# Reading a nanobody interface on a V-set domain

A phenylalanine sits on a strand of this target near a leucine and a valine, making a hydrophobic patch among polar neighbors. The target is an immunoglobulin V-set domain-containing protein from the bony fish group Osteoglossocephalai, and the sequence may cover only one of its domains. The binder is a nanobody.

Target sequence: MVMLQAWYTPSLDISKNVVIWTFGTNKSTPVINFSSGKVGYGQNVFAKRVGFTAEMPSANLSIYINNTQESDSGRYACLVVVPGGEFISGQLSLNVKVPPSPPSAP

Starting nanobody: QVQLVESGGGLVQAGGSLRLSCTASGRTSGISLMAWFRQAPGKEREFLATVLLSDGASYYMDSVKGRFTISRDKGKNTVYLQMDSLKPEDTAVYYCTALRHGDELINYWGQGTQVTVSS

Folding the sequences together gives this model.
């Protein structure tokens, strides 16, 4: 499991914010989103391996990815669309050189 | 480095429809999504809808869901906003935006197109 951390400082009611995580730079792949009060997933390899770490809506936008693979390496973007017209964004890179061990009981 | 040109605005009667379009040109490689915002006189700009260019996934504000539809032209950096059942309160300047991935994420804005809905 890998965590991609993201936060923002909300100024108003965040329940109407749209949150979108994408992977890649040229043909961005949808990873996970929060829109209209619901979490949504792309129709792709992330759909069964990804989730928000906090209950949405939240100012904590962090996500987890289970069973990471070398093909998950690359650029991720987190986008927040605020109803008042702000478009807040950030990106980060993940490098998976060796597949992580499956999660195990501590 | 990205230019956005909106079109399709104009004057329409309440209950009518308009279709806005927006085309991105210039350095368009890496555009991941495009969106529509609007700003009415004396009000803050508001988000309406966004669409991912990769697969057409779309997201809407509740206030326009069911009346407005965002779509994209497969194979082009063009998005549309179909606006149905228009009301006088929809009168605003409508802006297109595009988010481009590169060394930095850059959000580009168009100049806007005026939509006026008369009663």
């Amino acid at each position: 499991m890998v965590m991609l951390q993201a936060w923002y400082t909300p100024s108003l009611d965040i329940s109407k914010n749209v949150v979108i995580w994408t992977f890649g730079t040229n043909k961005s792949t949808p990873v996970i989103n929060f829109s209209s009060g619901k979490v949504g997933y792309g129709q792709n390899v992330f759909a069964k391996r990804v989730g928000f770490t906090a209950e949405m809506p939240s100012a904590n936008l962090s996500i987890y990815i289970n069973n990471t693979q070398e093909s998950d390496s690359g650029r991720y973007a987190c986008l927040v669309v605020v109803p008042g017209g702000e478009f807040i964004s950030g990106q980060l890179s993940l490098n998976v050189k060796v597949p992580p061990s499956p999660p195990s009981a501590p | 480095q990205v230019q956005l040109v909106e079109s399709g605005g104009g004057l329409v009667q309440a209950g009518g429809s308009l279709r806005l379009s927006c085309t991105a040109s210039g350095r368009t490689s890496g555009i991941s999504l495009m969106a529509w915002f609007r700003q009415a006189p004396g009000k803050e700009r508001e988000f309406l809808a966004t669409v991912l260019l990769s697969d057409g996934a779309s997201y809407y504000m509740d206030s326009v869901k069911g009346r407005f539809t965002i779509s994209r032209d497969k194979g082009k950096n063009t998005v549309y906003l179909q606006m149905d059942s228009l009301k006088p309160e929809d009168t605003a300047v409508y802006y297109c935006t595009a988010l481009r991935h590169g060394d930095e994420l850059i959000n580009y804005w168009g100049q806007g197109t005026q939509v006026t809905v008369s009663s």

Numbering runs sequentially along each chain, with no antibody scheme. All structures and binding outcomes here are computational estimates, and none has been measured.

At the start, the nanobody's Leu33, Phe37, Phe47, Leu99 and Asn107 cover that patch: the target's Phe87, Leu79 and Val81. CDR2 lies along the target's Ser28, Pro30 and Asn33, while CDR3 reaches its Gly24 and Gln91. Each mutant is built from the working design, the best one up to that point, and compared with it.

## 1. Leu52→Ser

The Leu52→Ser mutant is predicted to bind the target less well than the working design. In CDR2, Leu52 rests against the target's Pro30. Serine is short and polar, a poor partner for a proline ring, so lost hydrophobic contact is a plausible cause. The mutant has no reliable pose to confirm this, and leucine stays.

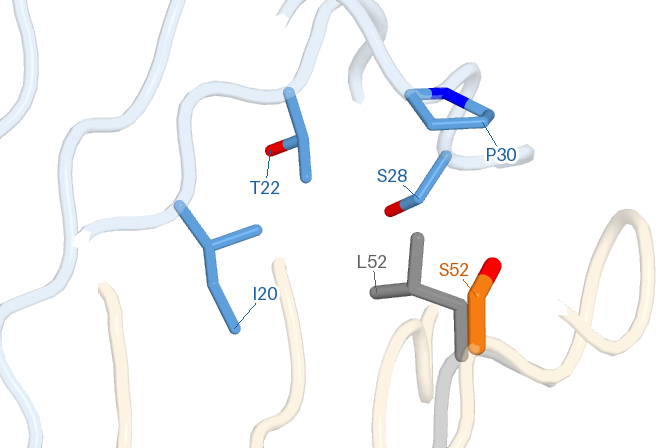
Leu52→Ser near the target's Ile20, Thr22, Ser28 and Pro30, with the old side chain gray, the new one orange and target residues blue. Throughout, dashed lines are the polar contacts of just the one model drawn; the text goes by what most predictions agree on, which may be fewer bonds.

## 2. Leu52→Ala + Ser54→Asn + Leu99→Val

Against the working design, the predicted outcome for Leu52→Ala + Ser54→Asn + Leu99→Val is a loss. Two leucines shrink: Leu52 beside the target's Pro30, and CDR3's Leu99 beside its Leu79. Asparagine also replaces the CDR2 serine that hydrogen bonds to the backbone of the target's Ser28. Any of these could matter, and no dependable complex emerges to separate them.

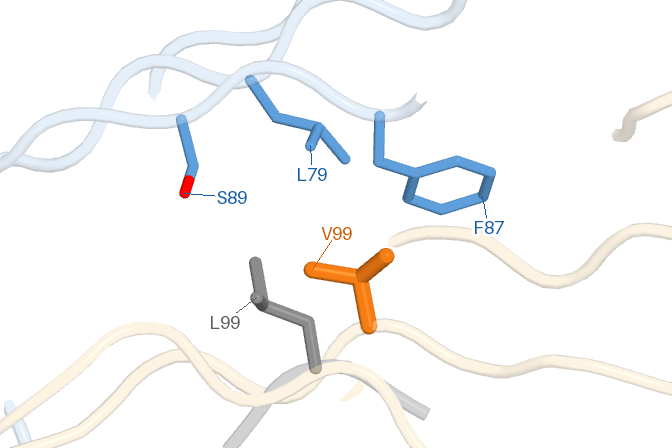
Leu99→Val with the target's Leu79, Phe87 and Ser89.

## 3. Tyr59→Phe + Gly102→Gln + Asn107→Asp

Tyr59→Phe + Gly102→Gln + Asn107→Asp: a worse binder in the prediction. CDR2's Tyr59 lies across the target's Val18, Ile20, Asn33 and Ser35, hydrogen bonding to Asn33, and phenylalanine lacks its hydroxyl. In CDR3, glutamine replaces a glycine whose backbone bonds to the target's Gln91, and aspartate brings charge next to the target's Phe87. The pose is uncertain and the blame cannot be assigned.

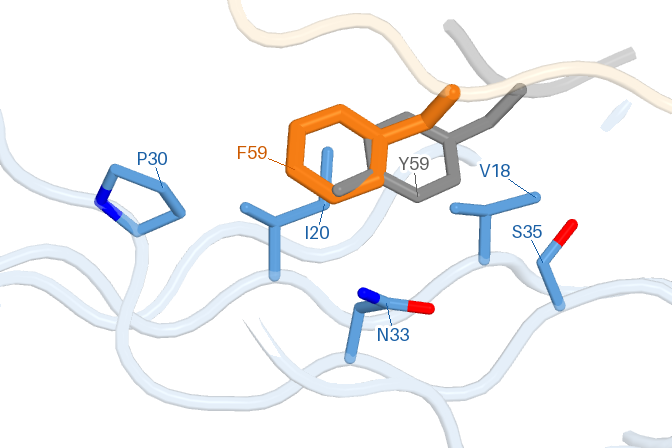
Tyr59→Phe with the target's Val18, Ile20, Pro30, Asn33 and Ser35.

## 4. Leu99→Phe

Leu99→Phe is predicted to be about neutral for binding. The ring keeps leucine's contact with the target's Leu79 and extends to its Phe87 and Ser89, while the nanobody's Asp103 loses a backbone hydrogen bond to the target's Gln91. The gain and loss may cancel. The working design keeps leucine.

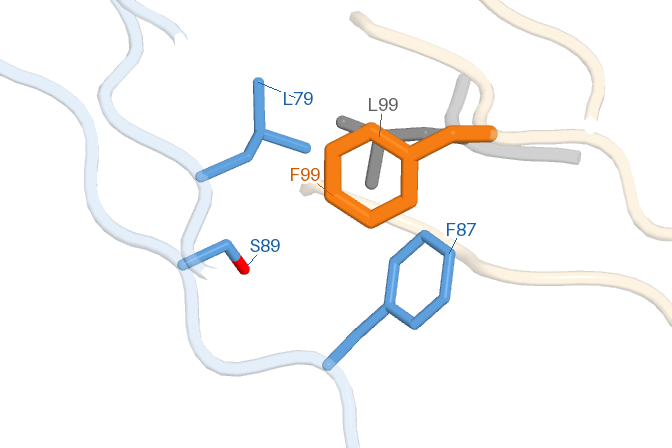
Leu99→Phe with the target's Leu79, Phe87 and Ser89.

## 5. Gly30→Asp + Leu52→Arg + Ser54→Arg

The short version for Gly30→Asp + Leu52→Arg + Ser54→Arg: weaker predicted binding. CDR1's Gly30 only grazes the target's Thr25 and Asn26. The arginines put long, charged chains where a leucine met the target's Pro30 and a small serine bonded to its Ser28. Crowding or repulsion from the target's Lys27 is conceivable, but the model cannot place this mutant with confidence.

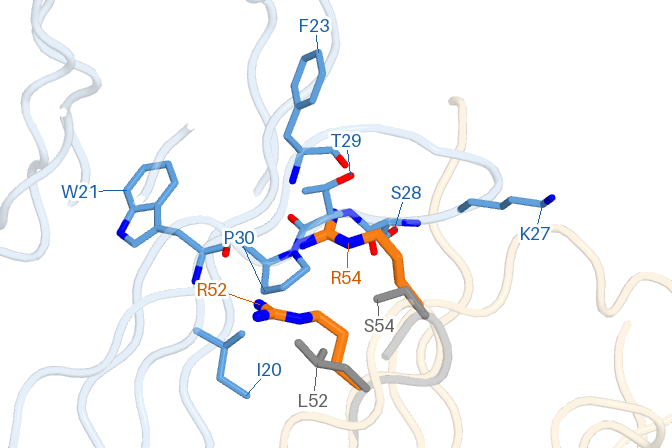
Leu52→Arg + Ser54→Arg laid onto the earlier design's pose, near the target's Lys27, Ser28, Thr29 and Pro30.

## 6. Gly102→Phe

The Gly102→Phe mutant is predicted to bind the target better than the working design. Glycine offered only a backbone hydrogen bond to the target's Gln91. Phenylalanine keeps it and lays a ring against the target's Thr22, Gly24, Thr25, Arg75 and Ala77. Even polar residues have carbon surfaces that a ring can cover, which probably explains the gain.

There are costs: the nanobody's His101 loses its hold on the target's Gly24 and Thr25, and Asp103 its bond to Gln91. In CDR2, meanwhile, Leu52 now reaches the target's Thr22 and Asp55 its Pro30. Phe102 joins the working design.

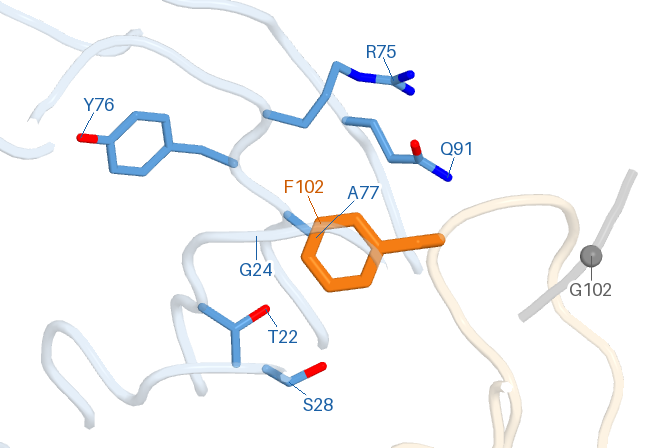
Gly102→Phe with the old binder laid onto the new pose, among the target's Thr22, Gly24, Arg75, Tyr76, Ala77 and Gln91.

## 7. Leu105→Tyr

With the working design as the reference, the computed outcome for Leu105→Tyr is a loss. CDR3's Leu105 sits against the target's Phe87 and Ser89. A longer, stiffer tyrosine may not fit along this strand, though without a trustworthy pose that remains a guess.

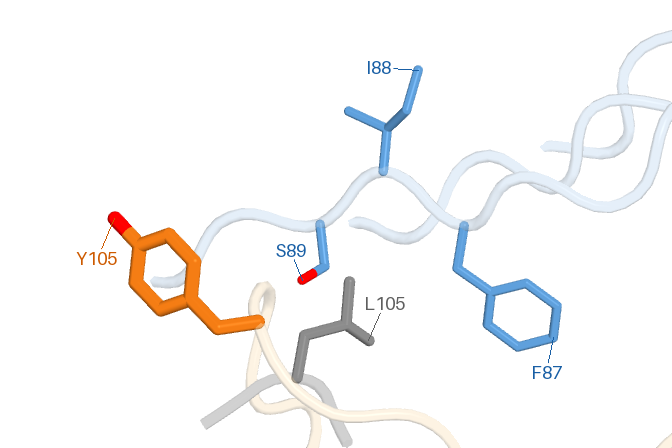
Leu105→Tyr with the target's Phe87, Ile88 and Ser89.

## 8. Asp55→Ala

Asp55→Ala: a far better binder in the prediction. Both side chains touch the target's Pro30, but a proline ring offers a carboxylate nothing in return for shedding water. A methyl group avoids that cost, which may let CDR2 settle closer.

The nanobody's Ala57 now meets Pro30 too, Leu52 reaches the target's Ser28, and His101 reaches its Leu79. His101 gives up a backbone bond to the target's Gln91, and Phe102 leaves its Thr22. Ala55 is carried forward alongside Phe102.

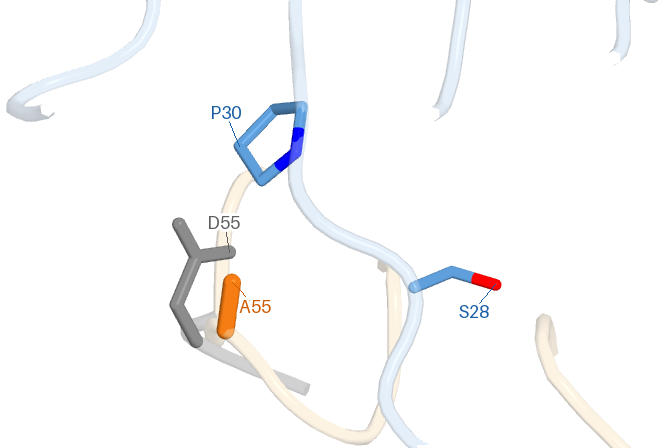
Asp55→Ala with the target's Ser28 and Pro30.

## 9. Phe102→Leu

Phe102→Leu is expected to be detrimental to binding. The ring spans the target's Gly24, Thr25, Arg75, Tyr76, Ala77 and Gln91, whereas leucine touches only Ala77 and Lys27. The nanobody's Leu33 also leaves the target's Leu79, and His101 loses a hydrogen bond to its Thr22. Hydrophobicity alone seems insufficient here, and breadth may matter too.

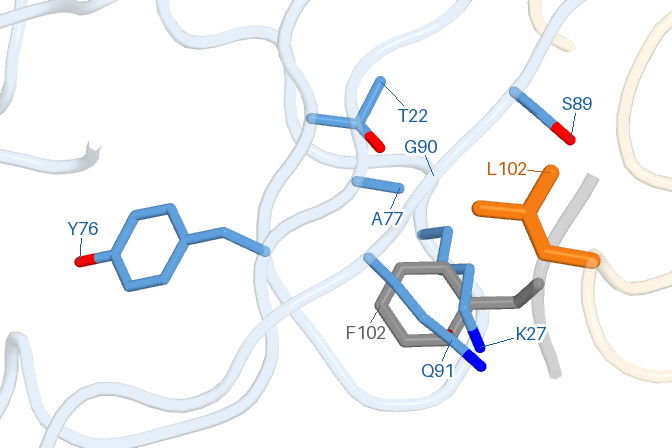
Phe102→Leu with the target's Thr22, Lys27, Tyr76, Ala77 and Gln91.

## 10. His101→Tyr + Phe102→Gln + Asn107→Ile

The short version for His101→Tyr + Phe102→Gln + Asn107→Ile: little change in predicted binding. Glutamine trades the ring's broad contact for a hydrogen bond to the target's Ser28. Tyrosine keeps histidine's links to the target's Thr22 and Leu79 and adds Ala77, while isoleucine stays against its Phe87.

Gains may offset losses, but their shares are unknown. Evidently a design can hold level without a ring at 102 when other positions change too. The working design is unchanged.

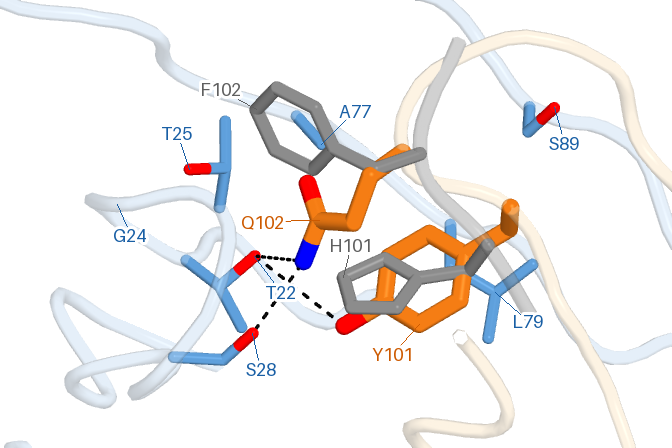
Phe102→Gln + His101→Tyr with the target's Thr22, Gly24, Thr25, Ser28, Ala77 and Leu79.

## 11. Phe102→His

The Phe102→His mutant is predicted to bind far worse than the working design. Histidine makes no lasting target contact where phenylalanine made a broad one. Its neighbor His101 loses the target's Thr22 and Leu79, and the nanobody's Leu33 shifts from Leu79 to Phe87. The smaller, more polar ring apparently fails to hold this part of CDR3 down.

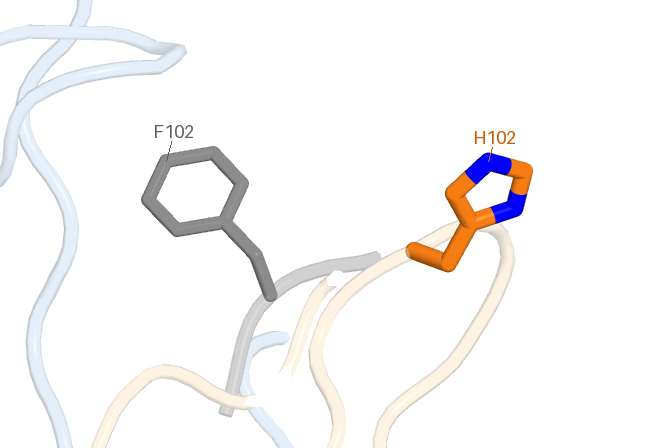
Phe102→His with the old binder laid onto the new pose and no target residue near enough to draw.

## 12. His101→Leu

Compared with the working design, the predicted outcome for His101→Leu is a wash. Histidine touches the target's Leu79 and hydrogen bonds to its Thr22 and, through the backbone, its Ser89. Leucine loses those bonds but covers Ala77 as well as Leu79, so nonpolar contact may compensate. Histidine stays.

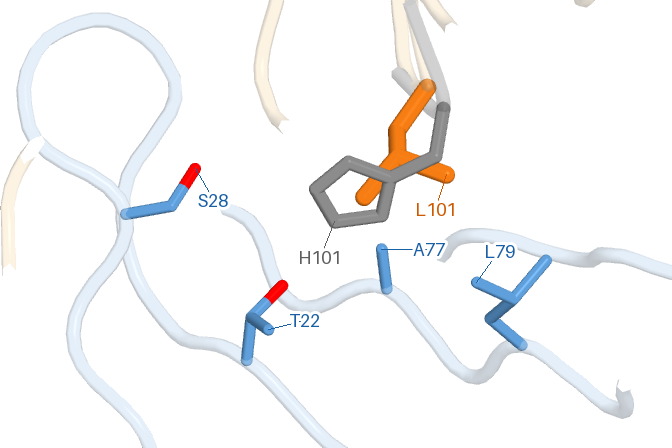
His101→Leu with the target's Thr22, Ser28, Ala77 and Leu79.

## 13. His101→Ser

His101→Ser: a worse binder in the prediction. Serine keeps no stable contact with the target, and neighboring Phe102 slips off the target's Gly24 and Thr25. Since histidine, leucine and, in combination, tyrosine all reach the target's Leu79, position 101 seems to need bulk more than a particular hydrogen bond.

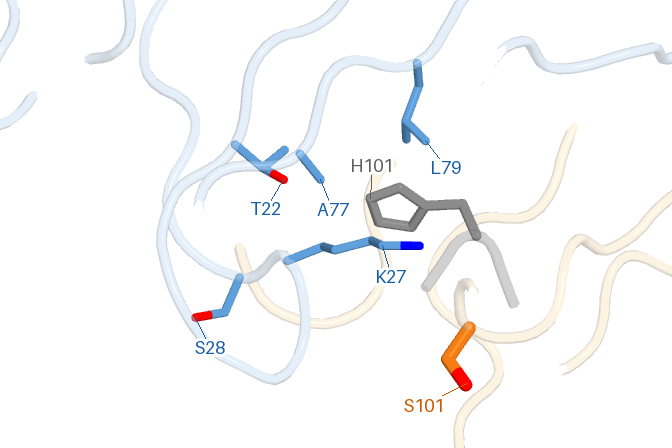
His101→Ser with the target's Thr22, Lys27, Ser28, Ala77 and Leu79.

## 14. Leu99→Tyr

Leu99→Tyr is expected to harm binding. Leucine now bridges the target's Leu79 and Phe87, but tyrosine keeps only Phe87. The nanobody's Asn107 also leaves Phe87, and Ala57 leaves the target's Pro30. Phenylalanine was tolerated, so the hydroxyl may be the problem on this oily patch, although that comparison comes from an earlier design.

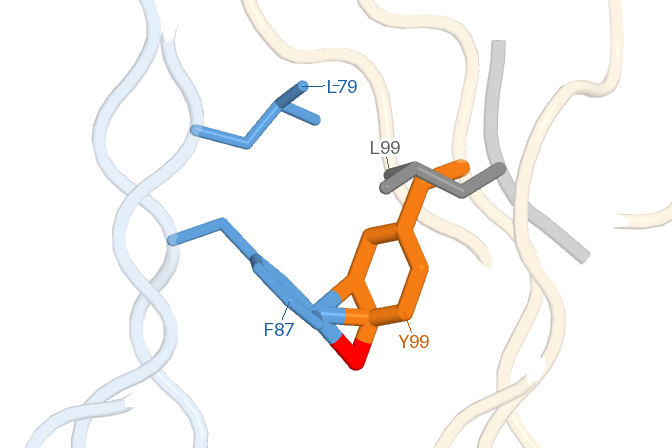
Leu99→Tyr with the target's Leu79 and Phe87.

## 15. Leu52→Val

The short version for Leu52→Val: much weaker predicted binding. Leucine by now touches the target's Thr22, Ser28 and Pro30. Valine is also hydrophobic, but it is shorter and branches closer to the backbone. No credible pose emerges. Together with the serine mutant, this suggests that leucine's reach matters.

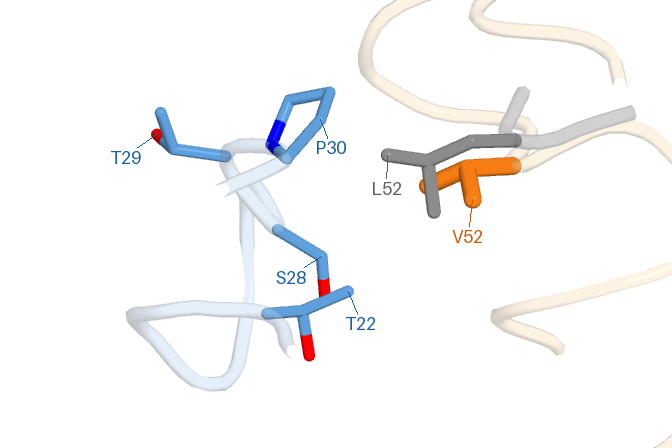
Leu52→Val with the target's Thr22, Ser28, Thr29 and Pro30.

## 16. Ala55→Gly + Phe102→Gly + Asn107→Leu

The Ala55→Gly + Phe102→Gly + Asn107→Leu mutant is predicted to bind far worse than the working design. The glycines remove the methyl against the target's Pro30 and the ring against its Ala77 and neighbors, while leucine replaces the amide beside its Phe87. Losing the ring fits the result of mutant 6, but the pose is unresolved and the other substitutions may contribute.

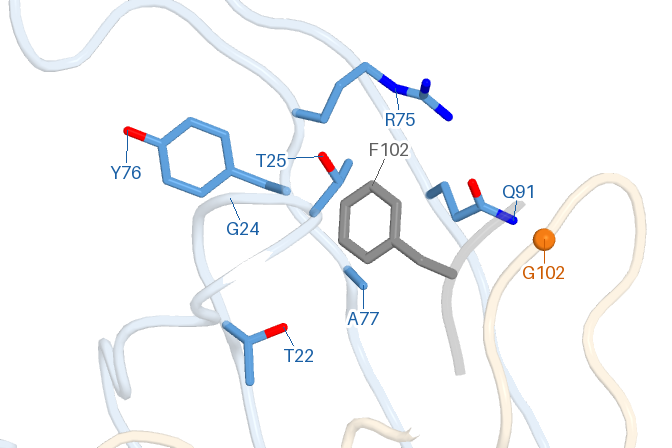
Phe102→Gly laid onto the earlier design's pose, with the target's Gly24, Thr25, Arg75, Tyr76, Ala77 and Gln91.

## 17. Ser32→Thr + His101→Leu + Phe102→Trp

Relative to the working design, the computed outcome for Ser32→Thr + His101→Leu + Phe102→Trp is a gain. Tryptophan covers the same target residues as phenylalanine and adds hydrogen bonds to the target's Ser28 and the backbone of its Gly24. Leu101 rests on the target's Ala77 and makes a backbone bond to its Gln91, a partner the nanobody's Asp103 loses. In CDR1, threonine only brushes the target's Ser28, as serine did.

His101→Leu was neutral alone, so tryptophan is a plausible source of the gain, but no mutant isolates it. All three substitutions are kept.

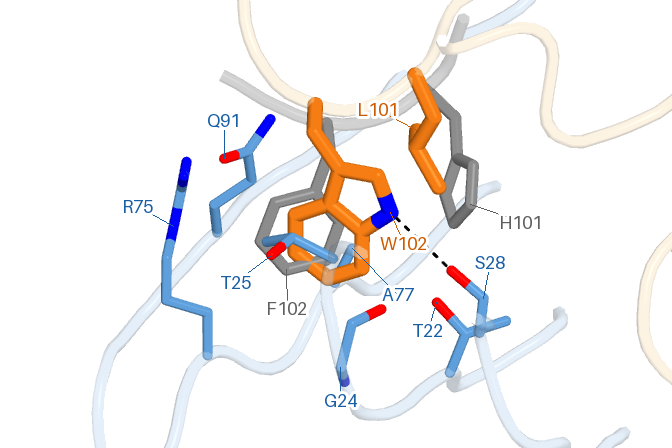
Phe102→Trp + His101→Leu with the target's Thr22, Gly24, Thr25, Ser28, Arg75, Ala77 and Gln91.

## What this target wants

The best design overall carries Ser32→Thr + Asp55→Ala + His101→Leu + Gly102→Trp. It is predicted to bind far better than the starting nanobody, with moderate confidence in the modeled interface.

Final nanobody: QVQLVESGGGLVQAGGSLRLSCTASGRTSGITLMAWFRQAPGKEREFLATVLLSAGASYYMDSVKGRFTISRDKGKNTVYLQMDSLKPEDTAVYYCTALRLWDELINYWGQGTQVTVSS

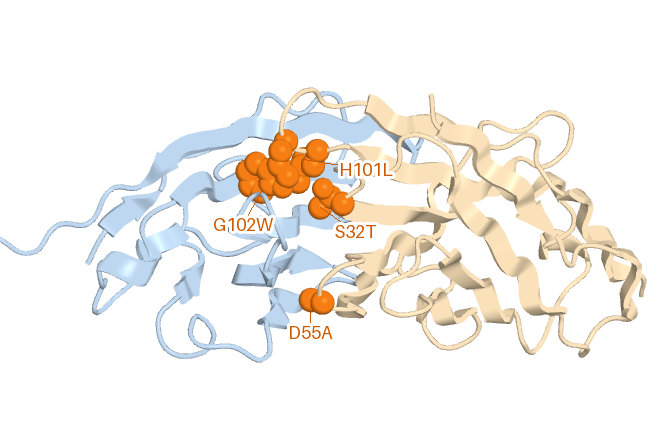
The whole final complex, with the target pale blue, the binder pale orange and side chains that differ from the start as orange spheres.

In CDR3, the predictions favor a broad aromatic at 102, phenylalanine or tryptophan, over the target's Gly24, Thr25, Arg75 and Ala77. Next door, 101 does best with enough bulk to reach the target's Ala77 or Leu79. In CDR2, they favor leucine at 52 and a small, uncharged alanine at 55, both against the target's Pro30.

Around the target's Leu79 and Phe87, they favor keeping leucine at 99 and 105, with phenylalanine tolerated at 99. The nanobody's Leu33, Phe37, Phe47, Ser54 and Tyr59 also carry the modeled interface, though none is tested alone.

The choices they argue against are aspartate at 55, shorter side chains at 52, serine at 101, tyrosine at 99 or 105, and a lone swap to glycine, leucine or histidine at 102.